Biochemist: Which surface of the target does this minibinder cover? The target is the copper chaperone PCu(A)C from Gammaproteobacteria.

Target sequence: MGRFLLSALLFTALNAQAELIMLDGHVRAMPPGQPNTAAFLQLKNTGTQTITLVGANTPAAKKSEYHTHTMNDKGVMSMSQVPSIEVKPGQVFKFKSGAHHVMLMGLSKPLTPGEKIKLTLQDTQGQNYTYQVPVVSLLDKKPMNHNHHHHHGQE

Starting binder: SEEEDEENLALVEKVIEKKPEEVMDIVMMLWIDTQRGMDAEKLAEALAKYYKVPLRAVRFILRVIKEGDAEKLQKIMEKLYAAQ

The two are predicted to dock like this:
Amino acid sequence: MGRFLLSALLFTALNAQAELIMLDGHVRAMPPGQPNTAAFLQLKNTGTQTITLVGANTPAAKKSEYHTHTMNDKGVMSMSQVPSIEVKPGQVFKFKSGAHHVMLMGLSKPLTPGEKIKLTLQDTQGQNYTYQVPVVSLLDKKPMNHNHHHHHGQE
Amino acid sequence: SEEEDEENLALVEKVIEKKPEEVMDIVMMLWIDTQRGMDAEKLAEALAKYYKVPLRAVRFILRVIKEGDAEKLQKIMEKLYAAQ
């Protein structure tokens, strides 16, 4: 009569996510049938090296790109893909509407407010940074606080 | 006409005062589809309905983008950035 001694060693792989943390983020919900949306993130580099982001992907979309809005000296607006984003040591980099954002193109299904999607950013060194990003609709947006006491810069 | 364009621009500016983030989304999505050579008229209709923004305003934004009217696009974007 054989006896199996099963030693289940549970190895938890520590992900090196701590060097680029997401302080805040959301993906915009869009009408059903709209194939594209955007993610807006606030990222902090807690490490000692500049992180140069060059890629993004999510199972929720066929393609992800970094985009920005720029206006030249003549006031001509341009919205275009940018090949990379640098986040310096200690820097908080904000992707926001009207500035940098992560364009998510070819959505596999409509995104429902309140669900979370997996978003992975990749740097020039091949390091992946993976986040669970909530889907938010402007139809349910919360009021902004327009009156900051003392008018201090937010750090 | 120039007069009609000024009326449409004024309408867009009023919508921005009330719904700046929605109009920024509209510009972003219409821009992407237009740059990819797609017909964005159906998108304009869908976004106007979804965000409850006058279709005439959204169609004017689409026309400004499609025609490359840098002066009117600049005015729209300046109003959007001022509302941030």

Structural biologist: It covers strands rich in methionine and histidine, along with neighbouring loops. The binder's helix 2 makes most of the contact, supported by helices 3 and 5. All the structures and outcomes here are computed, not measured.

Biochemist: The first mutant is R36K with Y51K. Binder R36 rests against target M105, and Y51 against target L138. How does it compare with the starting design?

Structural biologist: Its predicted binding falls far short. No reliable bound arrangement emerges, so contacts cannot tell us which substitution is responsible.

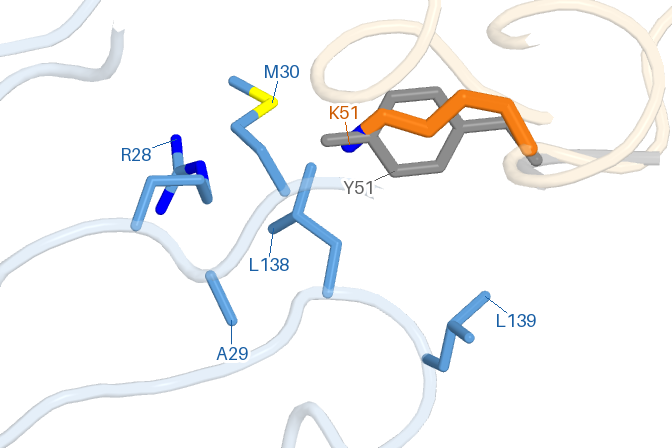
Y51K, overlaid on the earlier pose near target M30, L138 and L139, with the old side chain gray, the new one orange and target residues blue. In every panel, a dashed line is a polar contact in that particular model; some don't hold up in repeat predictions, and the text doesn't count them.

Biochemist: Give a verdict on R36Y with Q74R, where binder R36 touches target M105 and Q74 touches target G75: tighter, looser or the same?

Structural biologist: Much looser, by prediction. The binder's placement is uncertain, and the two effects cannot be separated.

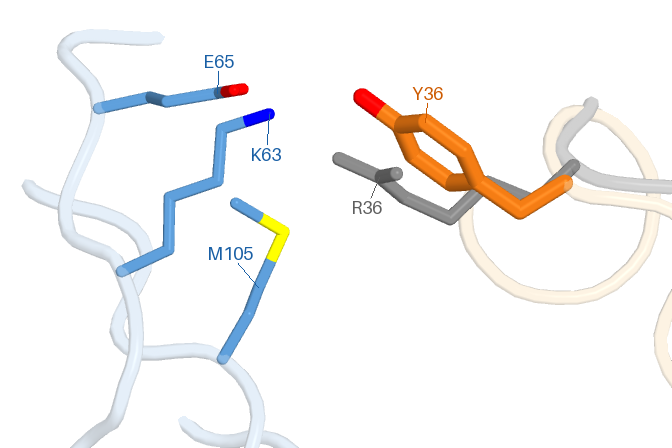
R36Y, overlaid on the earlier pose near target K63, E65 and M105.

Biochemist: Does R36L with A70V strengthen or weaken binding? The original residues meet target M105 and V76, respectively.

Structural biologist: It is predicted to weaken it greatly, again without a dependable pose. Losing binder R36 is the common thread so far, but it never changes alone.

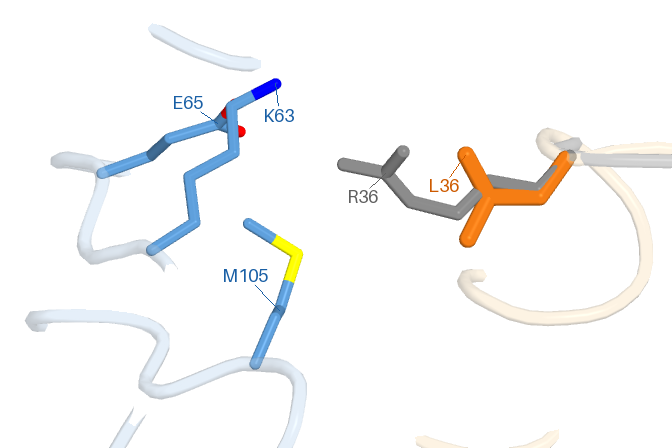
R36L, overlaid on the earlier pose beside target K63, E65 and M105.

Biochemist: V53I changes a binder loop residue with no lasting target contact. How does it compare?

Structural biologist: It outperforms the start in predicted affinity and becomes the best design so far. Isoleucine makes no steady contact either, so the interface does not explain the gain.

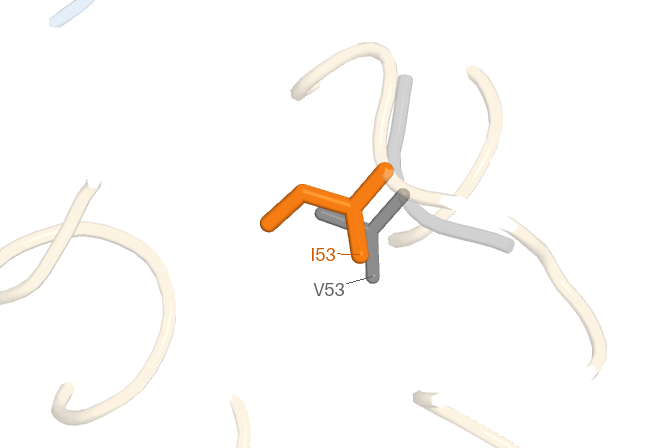
V53I, with no target residue near enough to draw.

Biochemist: On that background, is E22D tighter, looser or the same? Binder E22, in helix 2, lies against target L138.

Structural biologist: Far looser in the prediction, with no trustworthy pose. Aspartate keeps the charge but is one methylene shorter, which suggests that reach matters here.

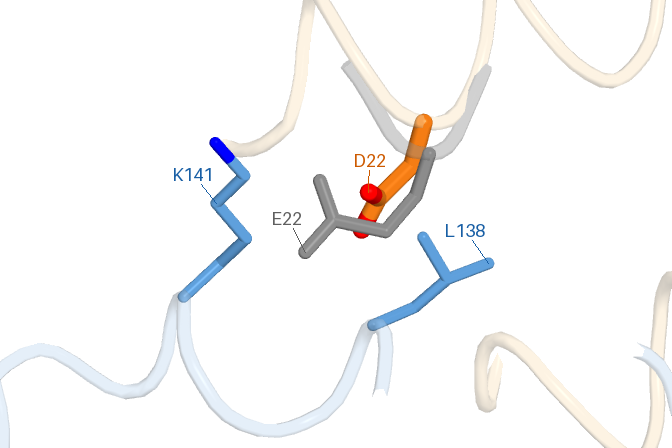
E22D beside target L138 and K141.

Biochemist: Does E22Q with L47Y strengthen or weaken binding? Binder E22 touches target L138, and L47, in helix 3, touches target P31.

Structural biologist: It is predicted to strengthen it, and both substitutions are carried forward. Q22 keeps the contact with target L138, while Y47 lies against target M30 and P31 and hydrogen-bonds to target Q34. Binder D33 also gains a hydrogen bond to that glutamine and binder M38 meets target P35, though binder M28 loses target M103. Tyrosine plausibly suits this loop by offering both a broad ring and a polar tip, and glutamine preserves glutamate's length, but neither can be credited alone.

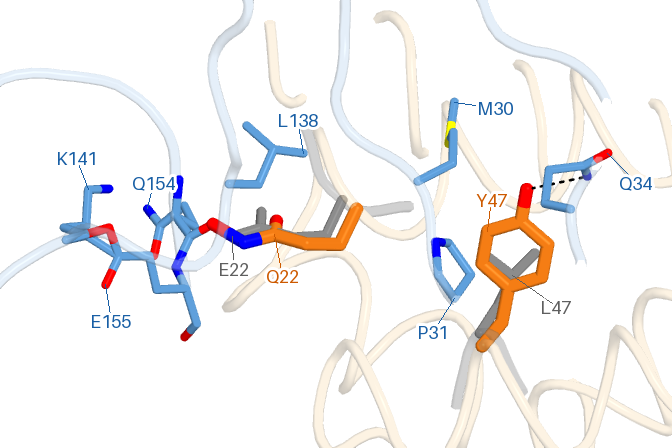
L47Y and E22Q with target M30, P31, Q34, L138 and K141.

Biochemist: How does M24K with L43M compare with the best design so far? Binder M24 covers target S97 and G98, and L43 covers target G33 and Q34.

Structural biologist: It falls short in predicted affinity. K24 retains only target S97, M43 retains only target Q34, and binder D33 loses its hydrogen bond to target N36. Poorer packing against both loops may be the cause.

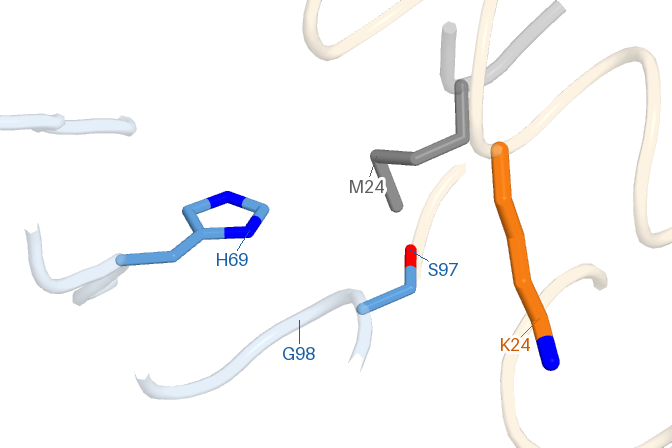
M24K near target H69, S97 and G98.

Biochemist: What is the verdict on I32V with Y50R? Binder I32 touches target M103, while Y50 sits against target M30, P31, P32 and L139.

Structural biologist: Much looser predicted binding, without a reliable placement. A charged arginine probably suits that nonpolar patch poorly, although the smaller valine could also cost packing.

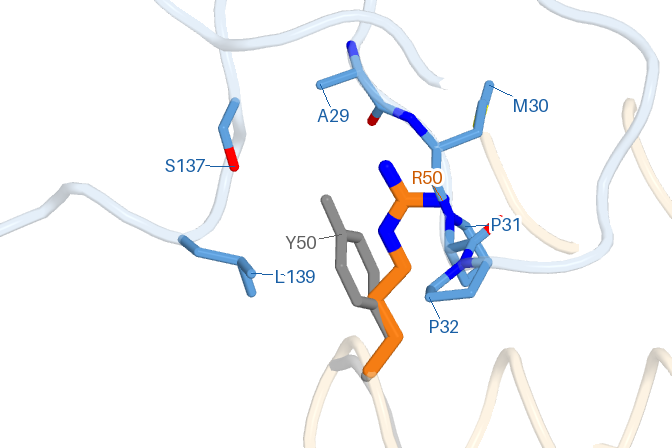
Y50R, overlaid on the earlier pose among target M30, P31, P32 and L139.

Biochemist: Does Y50F with Q74R strengthen or weaken binding? That changes the same tyrosine, plus the glutamine next to target G75.

Structural biologist: Neither; predicted binding stays about the same, and the pair is not kept. F50 still meets target M30, P31 and L139, R74 only grazes target M71 and G75, and binder Y81 gains a hydrogen bond to target H69. The ring at position 50 seems to matter more than its hydroxyl.

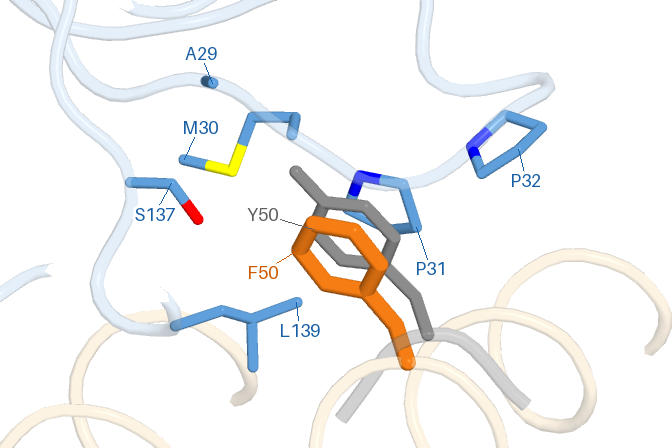
Y50F among target M30, P31, P32 and L139.

Biochemist: How does D25E with Q84T compare? Binder D25 forms a salt bridge with target R28, and Q84 hydrogen-bonds to the backbone of target S97.

Structural biologist: Its predicted affinity closely matches the best design so far, which stays in place. E25 keeps the salt bridge and reaches target M30 and L138, while T84 has no lasting contact. A gain and a loss may cancel, or both may be minor.

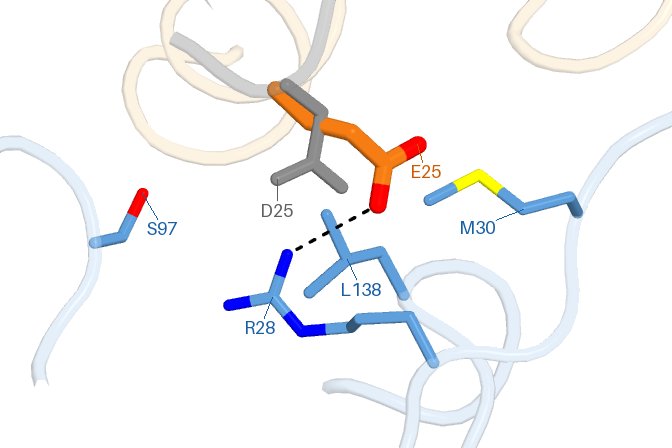
D25E with target R28, M30, S97 and L138.

Biochemist: Tighter, looser or the same for K18L with R36K? Binder K18, in helix 1, has no steady contact, while R36 now forms a salt bridge with target E65 besides touching target M105.

Structural biologist: Far looser, as modelled, with no convincing pose. Lysine keeps the charge but may not replace arginine's broad, flat tip, and K18L could contribute too.

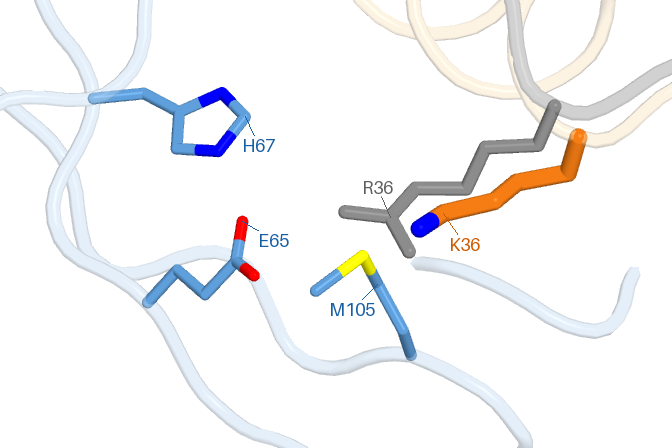
R36K near target E65, H67 and M105.

Biochemist: Does I32N with R36K strengthen or weaken binding? The isoleucine touches target M103, and the arginine target E65 and M105.

Structural biologist: It is predicted to weaken it. N32 still meets target M103, but K36 only brushes the arginine's partners. Shorter reach and a polar amide beside methionine are both plausible costs. This mutant still docks, so R36K does not always abolish the pose.

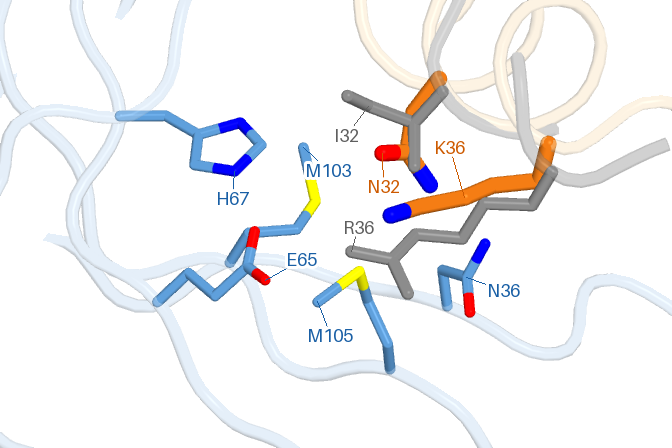
I32N and R36K with target E65, H67, M103 and M105.

Biochemist: How does K18Q with E78H compare? Neither original residue, in binder helices 1 and 5, touches the target consistently.

Structural biologist: It is about level in predicted affinity and is not kept. Neither new side chain engages the target steadily, which fits that result, although binder I32 loses contact with target M103.

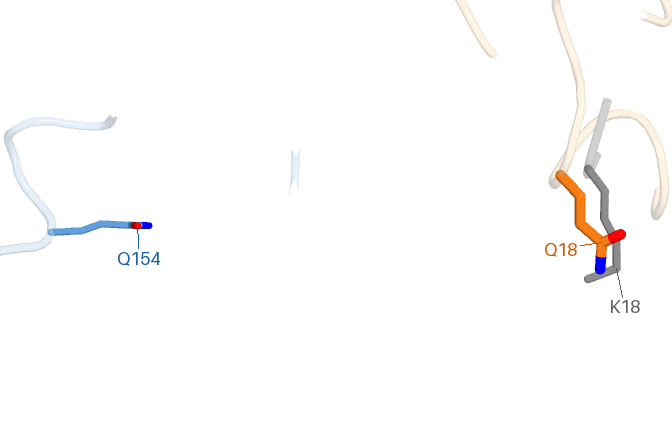
K18Q near target Q154.

Biochemist: Your verdict on K19R, at a binder loop position with no stable target contact?

Structural biologist: Looser, the prediction says. Arginine finds no steady partner either, while binder M29 loses target T37 and binder D33 loses its hydrogen bond to target N36. The effect may be indirect, but the contacts do not show how.

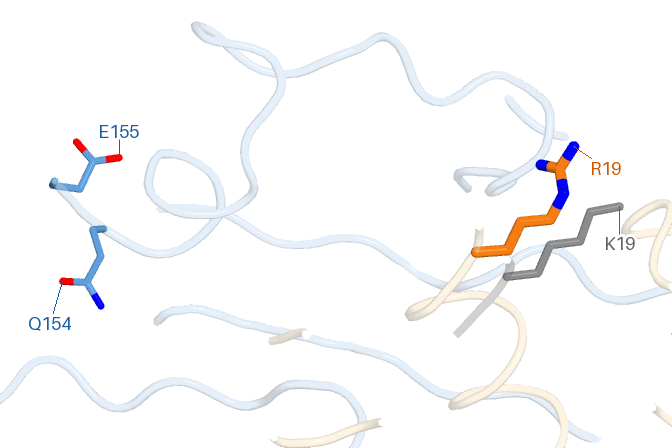
K19R near target Q154 and E155.

Biochemist: Does K18E with I32F strengthen or weaken binding? Binder K18 has no regular partner, and I32 touches target M103.

Structural biologist: It is predicted to strengthen it, and this becomes the best design so far. F32 spreads across target N36, H67, M79, M103 and M105, while E18 just skims target P143 and binder R36 loses target M105. Aromatic rings pack well against methionine and histidine, so phenylalanine is the likelier contributor, though the pairing leaves that unproven.

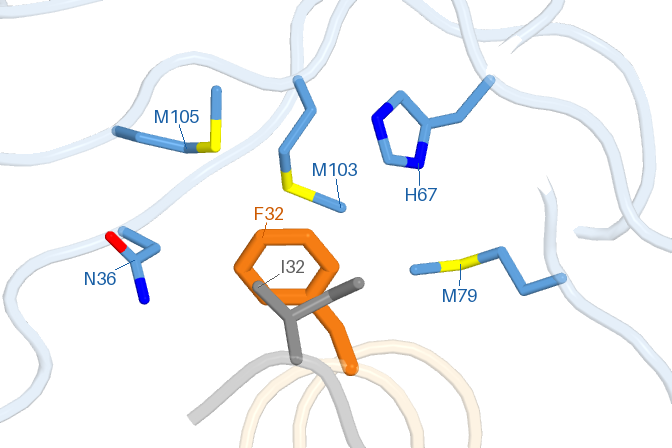
I32F among target N36, H67, M79, M103 and M105.

Biochemist: How does F32Y compare, changing the phenylalanine on that same patch?

Structural biologist: It falls short in predicted affinity, so F32 stays. Tyrosine keeps the histidine and methionine contacts but loses target N36, and binder E21 loses a salt bridge to target K141. The added hydroxyl probably fits poorly in this largely nonpolar site.

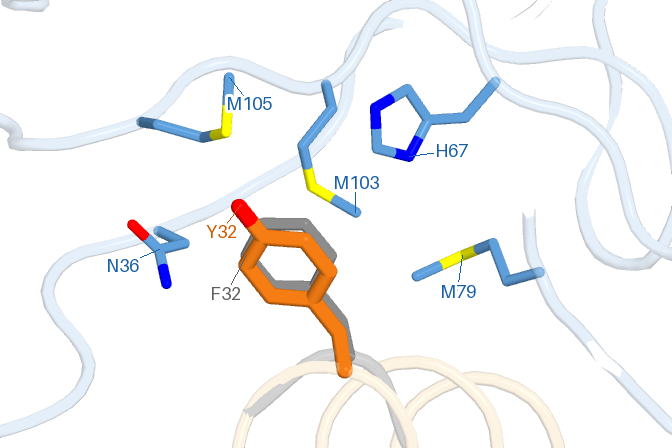
F32Y among target N36, H67, M79, M103 and M105.

Biochemist: Tighter, looser or the same for L43E with Y47E? Binder L43 touches target Q34, and Y47 hydrogen-bonds to it while covering target M30 and P31.

Structural biologist: Much looser, by prediction. E47 keeps the hydrogen bond but loses the packing, and E43 only grazes target Q34 and P35. Binder Y51 also loses target L138 and L139. This loop appears to need nonpolar cover, which two carboxylates cannot supply.

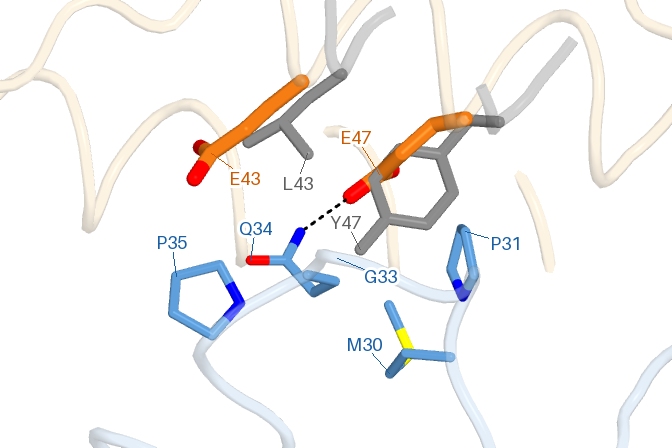
Y47E and L43E beside target M30, P31, Q34 and P35.

Biochemist: Which design is best overall?

Structural biologist: The one carrying K18E, E22Q, I32F, L47Y and V53I. It is predicted to bind far better than the start, with a confidently modelled interface.

Final binder: SEEEDEENLALVEKVIEEKPEQVMDIVMMLWFDTQRGMDAEKLAEAYAKYYKIPLRAVRFILRVIKEGDAEKLQKIMEKLYAAQ

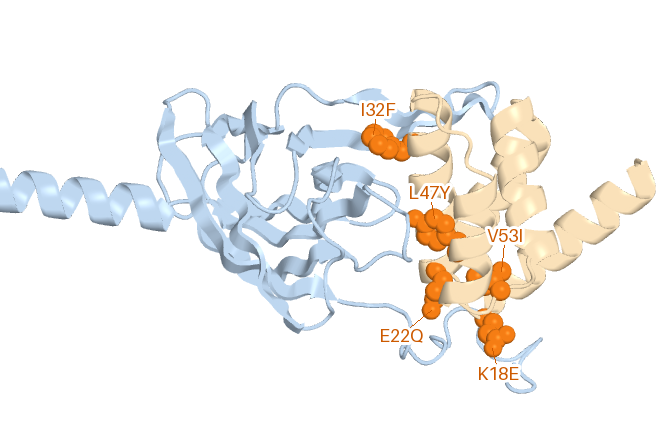
The final complex, with the target pale blue, the binder pale orange and side chains that differ from the start as orange spheres.

Biochemist: So what does this target want from a binder?

Structural biologist: The predictions favor a nonpolar face on helix 2, with binder M28, M29, W31 and F32 against the target's methionine-rich strands. Phenylalanine does better than tyrosine at position 32. On helix 3 they favor aromatic rings at 47 and 50 over target M30 and P31, with Y51 against target L138 and L139.

Around that core, they favor an acid at binder 25 facing target R28, hydrogen bonds from binder D33 to target Q34 and N36, and glutamine's length at binder 22. Keeping binder R36 looks prudent, although it has no steady contact in the final model and never changes alone. The predictions argue against shortening binder position 22 and, on the evidence of paired substitutions, against charges at the binder's packing positions 24, 43, 47, 50 and 51.